# Shaping a nanobody against MoaD

Target, the molybdopterin synthase subunit MoaD from Cytophaga: MKVHVFAALKDVMPAALELNATDIRTIRELKETLLLTYPDAVTLLNACRFSSEKEILPLEKEITDYENIFVIPPSSGG

Starting nanobody: QVQLQESGGGLVQAGGSLRLSCAASGNISSIIVMGWYRQAPGKEREFVAAIFLNGVTDYADSVKGRFTISRDNAKNTVYLQMNSLKPEDTAVYYCASNFGTYWGQGTQVTVSS

Co-folded model of the target and the binder:
Amino acid sequence: MKVHVFAALKDVMPAALELNATDIRTIRELKETLLLTYPDAVTLLNACRFSSEKEILPLEKEITDYENIFVIPPSSGG
Amino acid sequence: QVQLQESGGGLVQAGGSLRLSCAASGNISSIIVMGWYRQAPGKEREFVAAIFLNGVTDYADSVKGRFTISRDNAKNTVYLQMNSLKPEDTAVYYCASNFGTYWGQGTQVTVSS
Repeated sequence: MKVHVFAALKDVMPAALELNATDIRTIRELKETLLLTYPDAVTLLNACRFSSEKEILPLEKEITDYENIFVIPPSSGG
Repeated sequence: QVQLQESGGGLVQAGGSLRLSCAASGNISSIIVMGWYRQAPGKEREFVAAIFLNGVTDYADSVKGRFTISRDNAKNTVYLQMNSLKPEDTAVYYCASNFGTYWGQGTQVTVSS
């Protein structure tokens, strides 16, 4: 599974990264993994939305079949 | 399911400006992000700019401060305002949606010195 980040997230984590999908079943588990891996990104990640190519994904969404997940940072104001 | 129509390309002298437009039609409710890529002869297609539904923008380093992406949600259209153009900006510019799921046909931008 490839995870892609944009805008301000690129300053605090890699713009693209490969993760092992067998350990990550939901968006919530993906988010928790990223929070542990990139402590400098925690404030931004907690405000991000997660998306496939087709839709914004809720935290409970099962993603074991997804090739790509896109992490969209919040709009400015922070 | 999404159709993208670019316009606004052309020939311009270095230091000049152009504004590209990309109108989206079809299943527009599925659009999460719209953006621009470009391809110069003999080079790989490269990212230029993107705008997300929440208004967040992202730019390639080579265009920051010179190019501005904007969106008119009522018209389902994104614009790329290109200022301070350089000969190295010469390329075919492609509109894309949803991270490259849908592409326009491309519009030529040529910057002469």

The site combines a hydrophobic patch (target Phe6, Phe70 and Ile72), charged residues (Lys10, Arg49, Glu53, Lys54 and Glu55) and a loop running from Pro73 to Ser75. Numbering is sequential along each chain and follows no antibody scheme.

Every binding outcome here is computed from predicted structures, and neither is measured. Each candidate is built on the current lead, the best design so far, and compared with it.

## CDR2 and CDR1

Q: What does leucine in place of binder Thr57 do?

A: Predicted binding is stronger, and Leu57 is carried forward. Both side chains only graze target Ala7, so the contacts do not explain the gain.

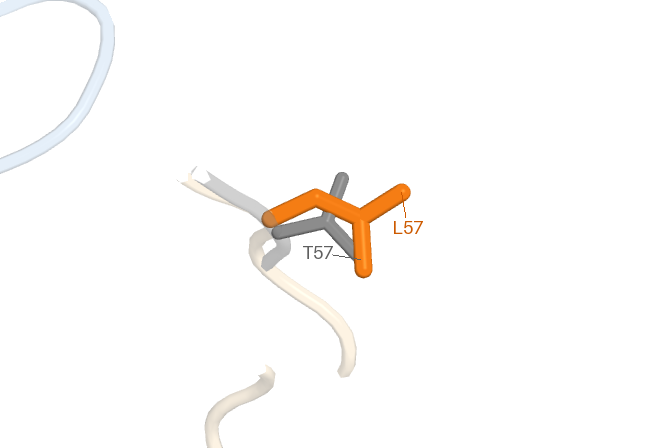
Leucine in place of Thr57, with the old side chain gray, the new one orange, and no target residue (blue in other close-ups) near enough to draw. Here and below, any dashes link polar atoms that lie close in one sampled model; a bond that most other predictions lack is treated as absent in the text.

Q: How does tyrosine in place of binder Val56 fare?

A: It brings a large predicted loss. Valine rests against target Pro73 and Ser75, whereas the tyrosine candidate cannot be placed reliably on the target. The ring may be too bulky for this spot.

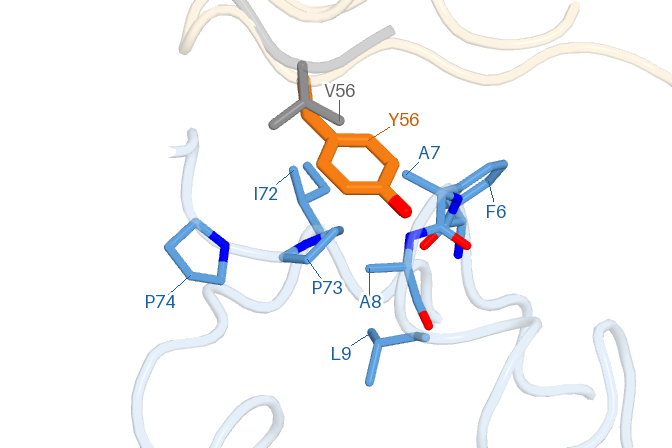
Tyrosine in place of Val56, overlaid on the earlier pose near target Phe6, Ile72 and Pro73.

Q: What about threonine in place of binder Val33?

A: Predicted binding is essentially unchanged, and the lead keeps valine. Neither of these similarly shaped residues touches the target consistently.

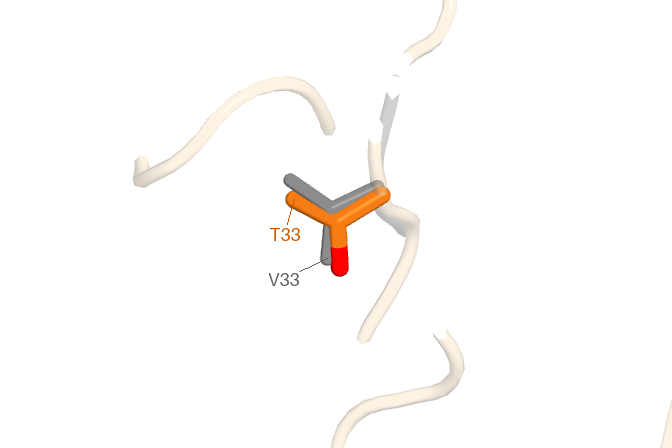
Threonine in place of Val33, with no target residue close enough to show.

## CDR3 and the neighbouring loops

Q: What happens with methionine in place of binder Phe99?

A: Predicted binding is much weaker. Phenylalanine lies against target Phe6 and Phe70, and with methionine no dependable binding arrangement emerges. A flexible hydrophobic chain seems a poor substitute for a flat ring among these aromatics.

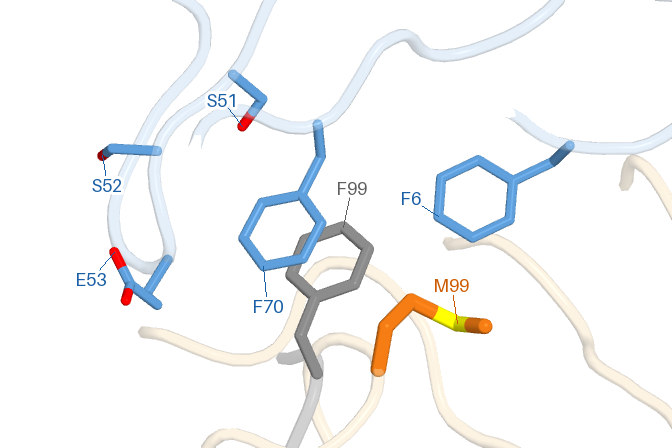
Methionine in place of Phe99, near target Phe6, Glu53 and Phe70.

Q: How does the binder fare with phenylalanine in place of Val56, glutamate in place of Asp58 and arginine in place of Phe99?

A: The combination is predicted to be very damaging, and its position on the target is uncertain. It alters residues contacting target Pro73, Lys10 and the aromatic patch all at once. Bulk at 56 and charge at 99 are plausible problems, but neither is isolated.

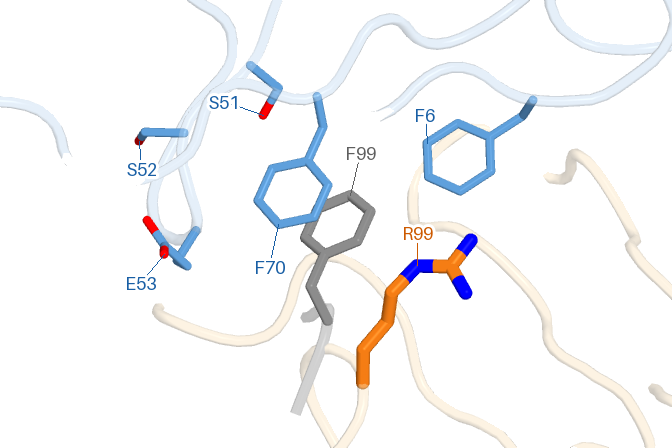
Arginine in place of Phe99, near target Phe6, Glu53 and Phe70.

Q: What follows from asparagine in place of binder Ser30, threonine in place of Ile32 and glutamine in place of Asn54?

A: The predicted loss is large, with no trustworthy model of the complex. In the lead, Ser30 brushes target Lys54, Ile32 sits against Lys54 and Glu55, and Asn54 hydrogen-bonds to the Pro73 backbone. Disturbing either of the firmer contacts could be responsible.

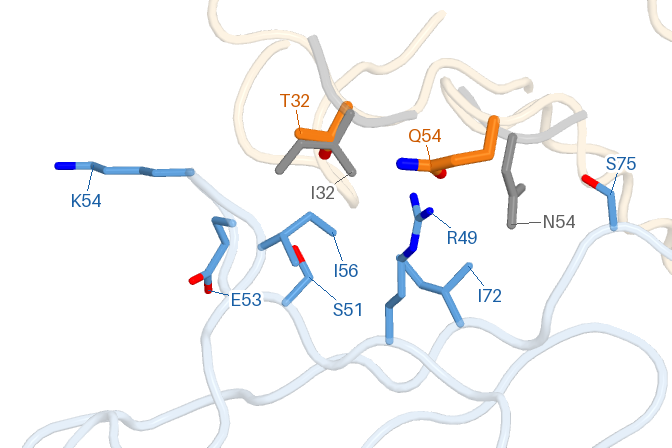
Threonine in place of Ile32 and glutamine in place of Asn54, near target Arg49, Lys54, Ile72 and Ser75.

## The CDR2 tip and the hydrophobic patch

Q: What does aspartate in place of binder Leu53 do?

A: Predicted binding is much stronger, and this candidate becomes the current lead. Leucine has no consistent partner, while aspartate forms a salt bridge with target Arg49. That new charge pair apparently outweighs the loss of binder Ile32's contact with target Lys54.

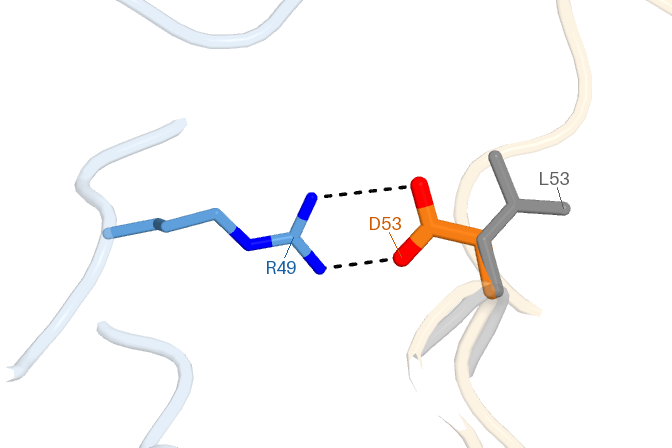
Aspartate in place of Leu53, beside target Arg49.

Q: And isoleucine in place of binder Phe99?

A: A large predicted loss results. Isoleucine still meets target Phe6 and Phe70, so the partners alone do not explain it. Together with methionine, it suggests that the ring's shape matters beyond its hydrophobicity.

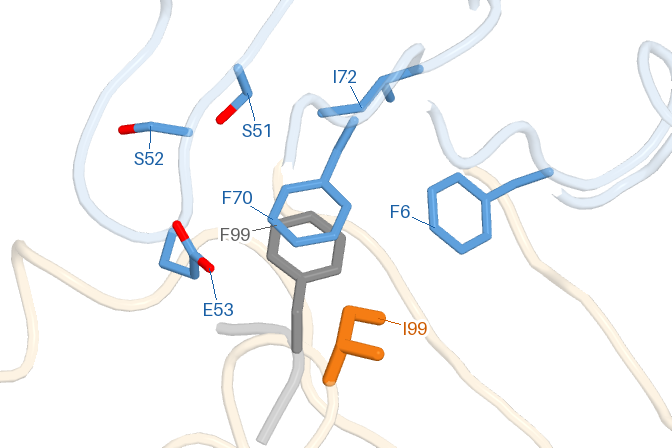
Isoleucine in place of Phe99, near target Phe6, Phe70 and Ile72.

Q: How does aspartate in place of binder Asn54 fare?

A: Predicted binding is weaker. Aspartate adds a salt bridge with target Arg49, and binder Ile32 regains target Lys54, but the hydrogen bond to the Pro73 backbone disappears. Asparagine can donate that bond and charged aspartate cannot. With binder Asp53 already paired to Arg49, a second acid probably offers too little in exchange.

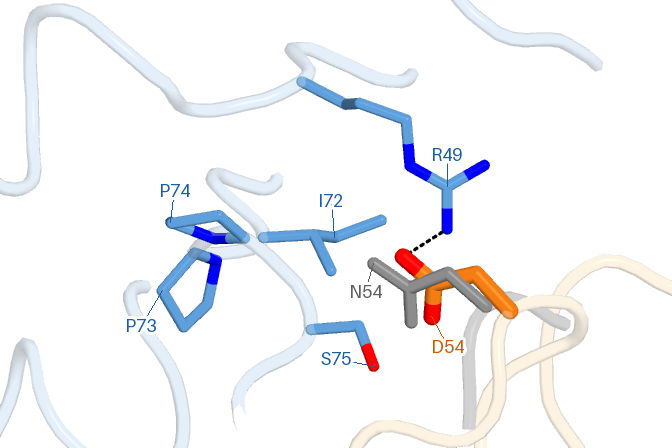
Aspartate in place of Asn54, near target Arg49, Pro73 and Ser75.

## The flanks of the interface

Q: What comes of valine in place of binder Ile28?

A: The edit is predicted to be tolerated, with no real change, and is not kept. Neither side chain makes lasting contact with the target.

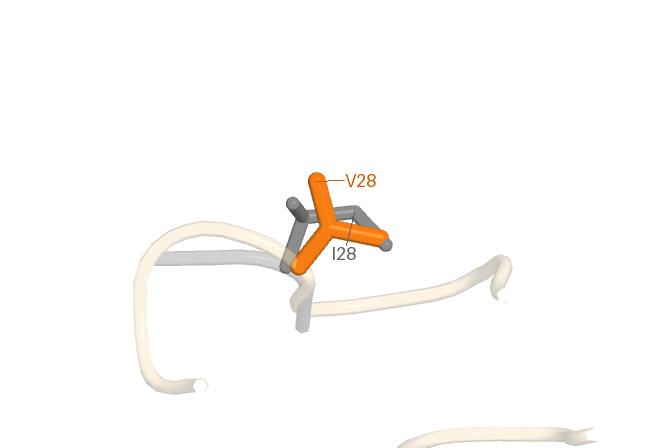
Valine in place of Ile28, with no target residue in range.

Q: What about glutamate in place of binder Asp58?

A: It gives a predicted loss. The salt bridge to target Lys10, the hydrogen bond to the Ala7 backbone and the Phe6 contact all survive. However, packing against Ala7 goes, and binder Val56 loses target Pro73. The extra carbon may loosen the fit of CDR2.

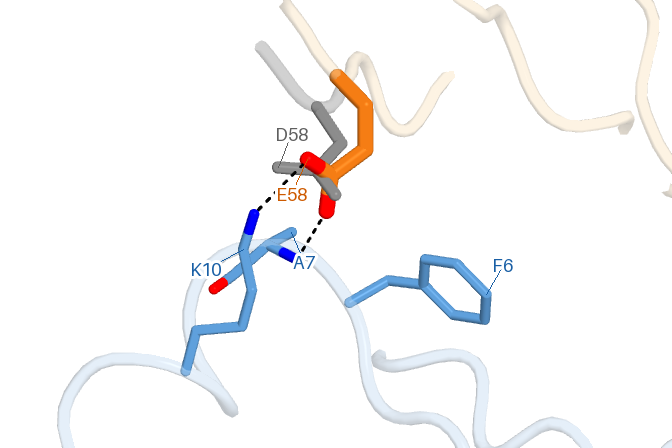
Glutamate in place of Asp58, near target Phe6, Ala7 and Lys10.

Q: How does the binder fare with methionine in place of Val33, valine in place of Met34 and arginine in place of Thr101?

A: The set is predicted to be advantageous, and all three edits join the current lead. Positions 33 and 34 have no regular target contact before or after. Thr101 only skims target Glu53, whereas the longer arginine lies against Glu53 and Lys54, despite sharing the lysine's positive charge. That packing may help, but the credit cannot be divided among the edits.

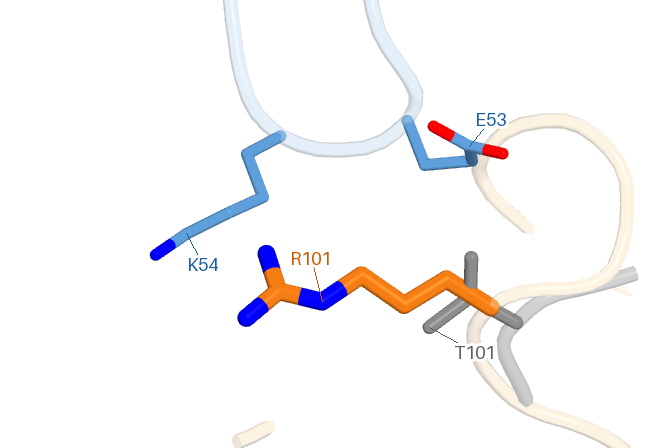
Arginine in place of Thr101, beside target Glu53 and Lys54.

Q: What happens with histidine in place of binder Asn98?

A: Binding is predicted to weaken. Asparagine hydrogen-bonds to the backbone of target Glu53, while histidine merely leans on that residue, as binder Phe99 now does too. The added packing seems not to repay the lost bond.

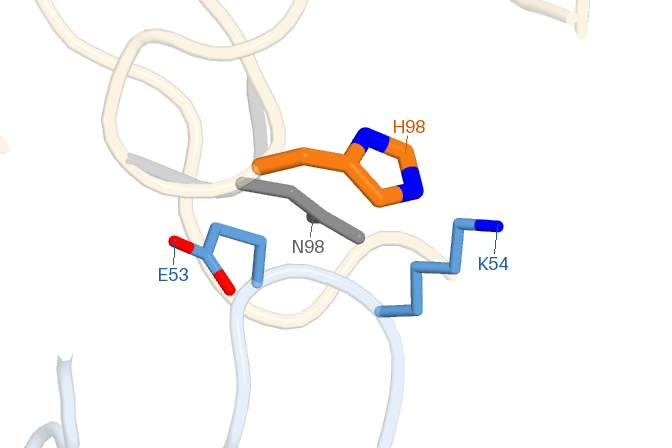
Histidine in place of Asn98, near target Glu53 and Lys54.

## Around target Phe6

Q: What does tyrosine in place of binder Phe52 do?

A: Predicted binding is far weaker. The ring still contacts target Phe6 and Ile72, but binder Asp58 loses its contact with Phe6. The added hydroxyl may crowd this hydrophobic spot or be buried without a partner.

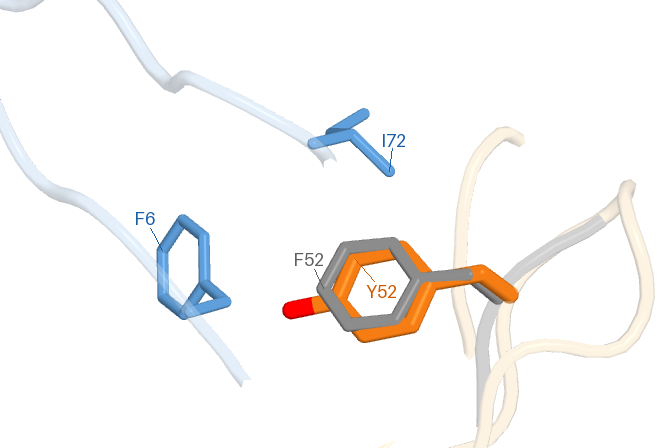
Tyrosine in place of Phe52, beside target Phe6 and Ile72.

Q: What about tyrosine in place of binder Phe52, together with arginine in place of Tyr59 and serine in place of Phe99?

A: This candidate shows a large predicted loss and has no convincing placement on the target. It changes both rings covering the hydrophobic patch, plus a residue that grazes target Lys10. Tyr52 alone is already predicted to be very damaging, so the other edits' shares are unknown.

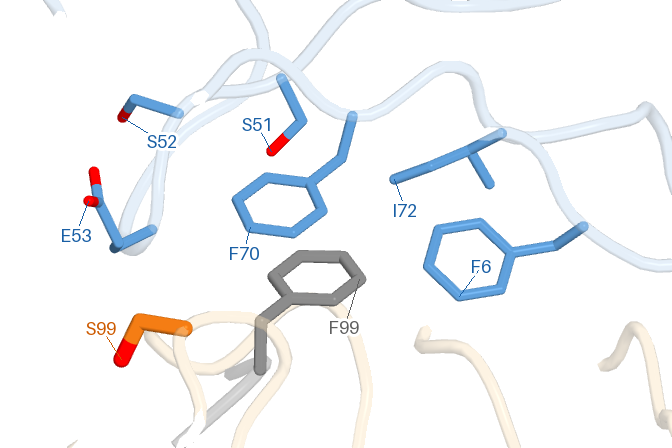
Serine in place of Phe99, near target Phe6, Phe70 and Ile72.

Q: How does valine in place of binder Asp58 fare?

A: It is predicted to be highly damaging. Valine forms neither the salt bridge with target Lys10 nor the hydrogen bond to the Ala7 backbone, and it scarcely reaches Phe6 and Ala7. Glutamate's smaller loss suggests that the acid matters most, with length refining the fit.

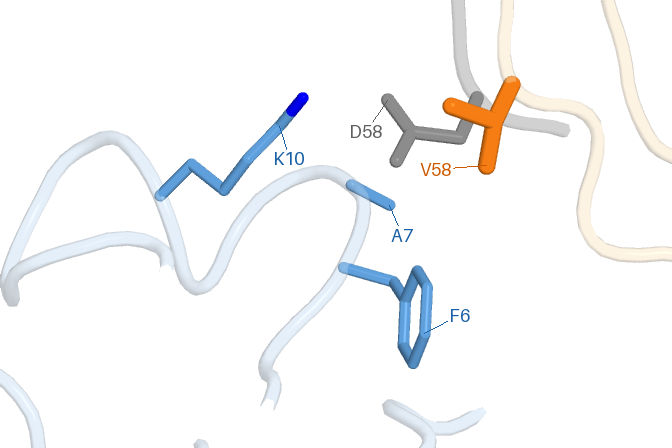
Valine in place of Asp58, near target Phe6, Ala7 and Lys10.

## The whole interface

The best design carries Met33, Val34, Asp53, Leu57 and Arg101. Its interface is modelled with confidence, and its predicted binding is much stronger than the starting nanobody's.

Final sequence: QVQLQESGGGLVQAGGSLRLSCAASGNISSIIMVGWYRQAPGKEREFVAAIFDNGVLDYADSVKGRFTISRDNAKNTVYLQMNSLKPEDTAVYYCASNFGRYWGQGTQVTVSS

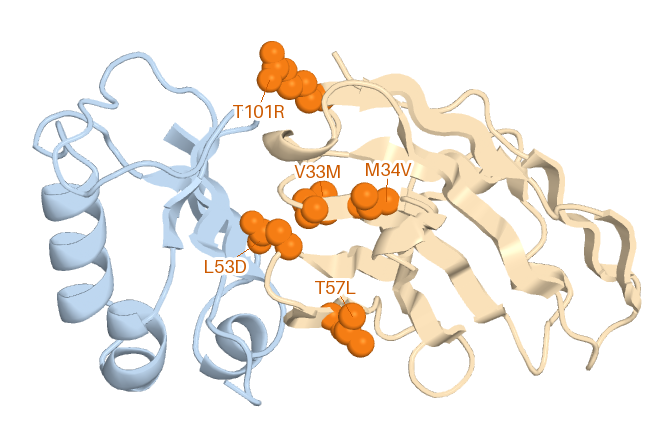
The final complex, with the target pale blue, the binder pale orange and the side chains that differ from the start as orange spheres.

The predictions favor phenylalanines at binder positions 52 and 99, covering target Phe6, Phe70 and Ile72. Around them, they favor aspartate at 53 for target Arg49 and at 58 for target Lys10 and Ala7. Asparagines at 54 and 98 suit the backbone of target Pro73 and Glu53, and a compact valine at 56 suits Pro73 and Ser75. Leu57 is favored for unclear reasons, and Arg101 only as part of a set.

The predictions argue against a hydroxyl on the ring at 52, non-aromatic residues at 99, a bulky ring at 56, a longer or uncharged residue at 58, and trading either asparagine's backbone hydrogen bond for extra charge or packing.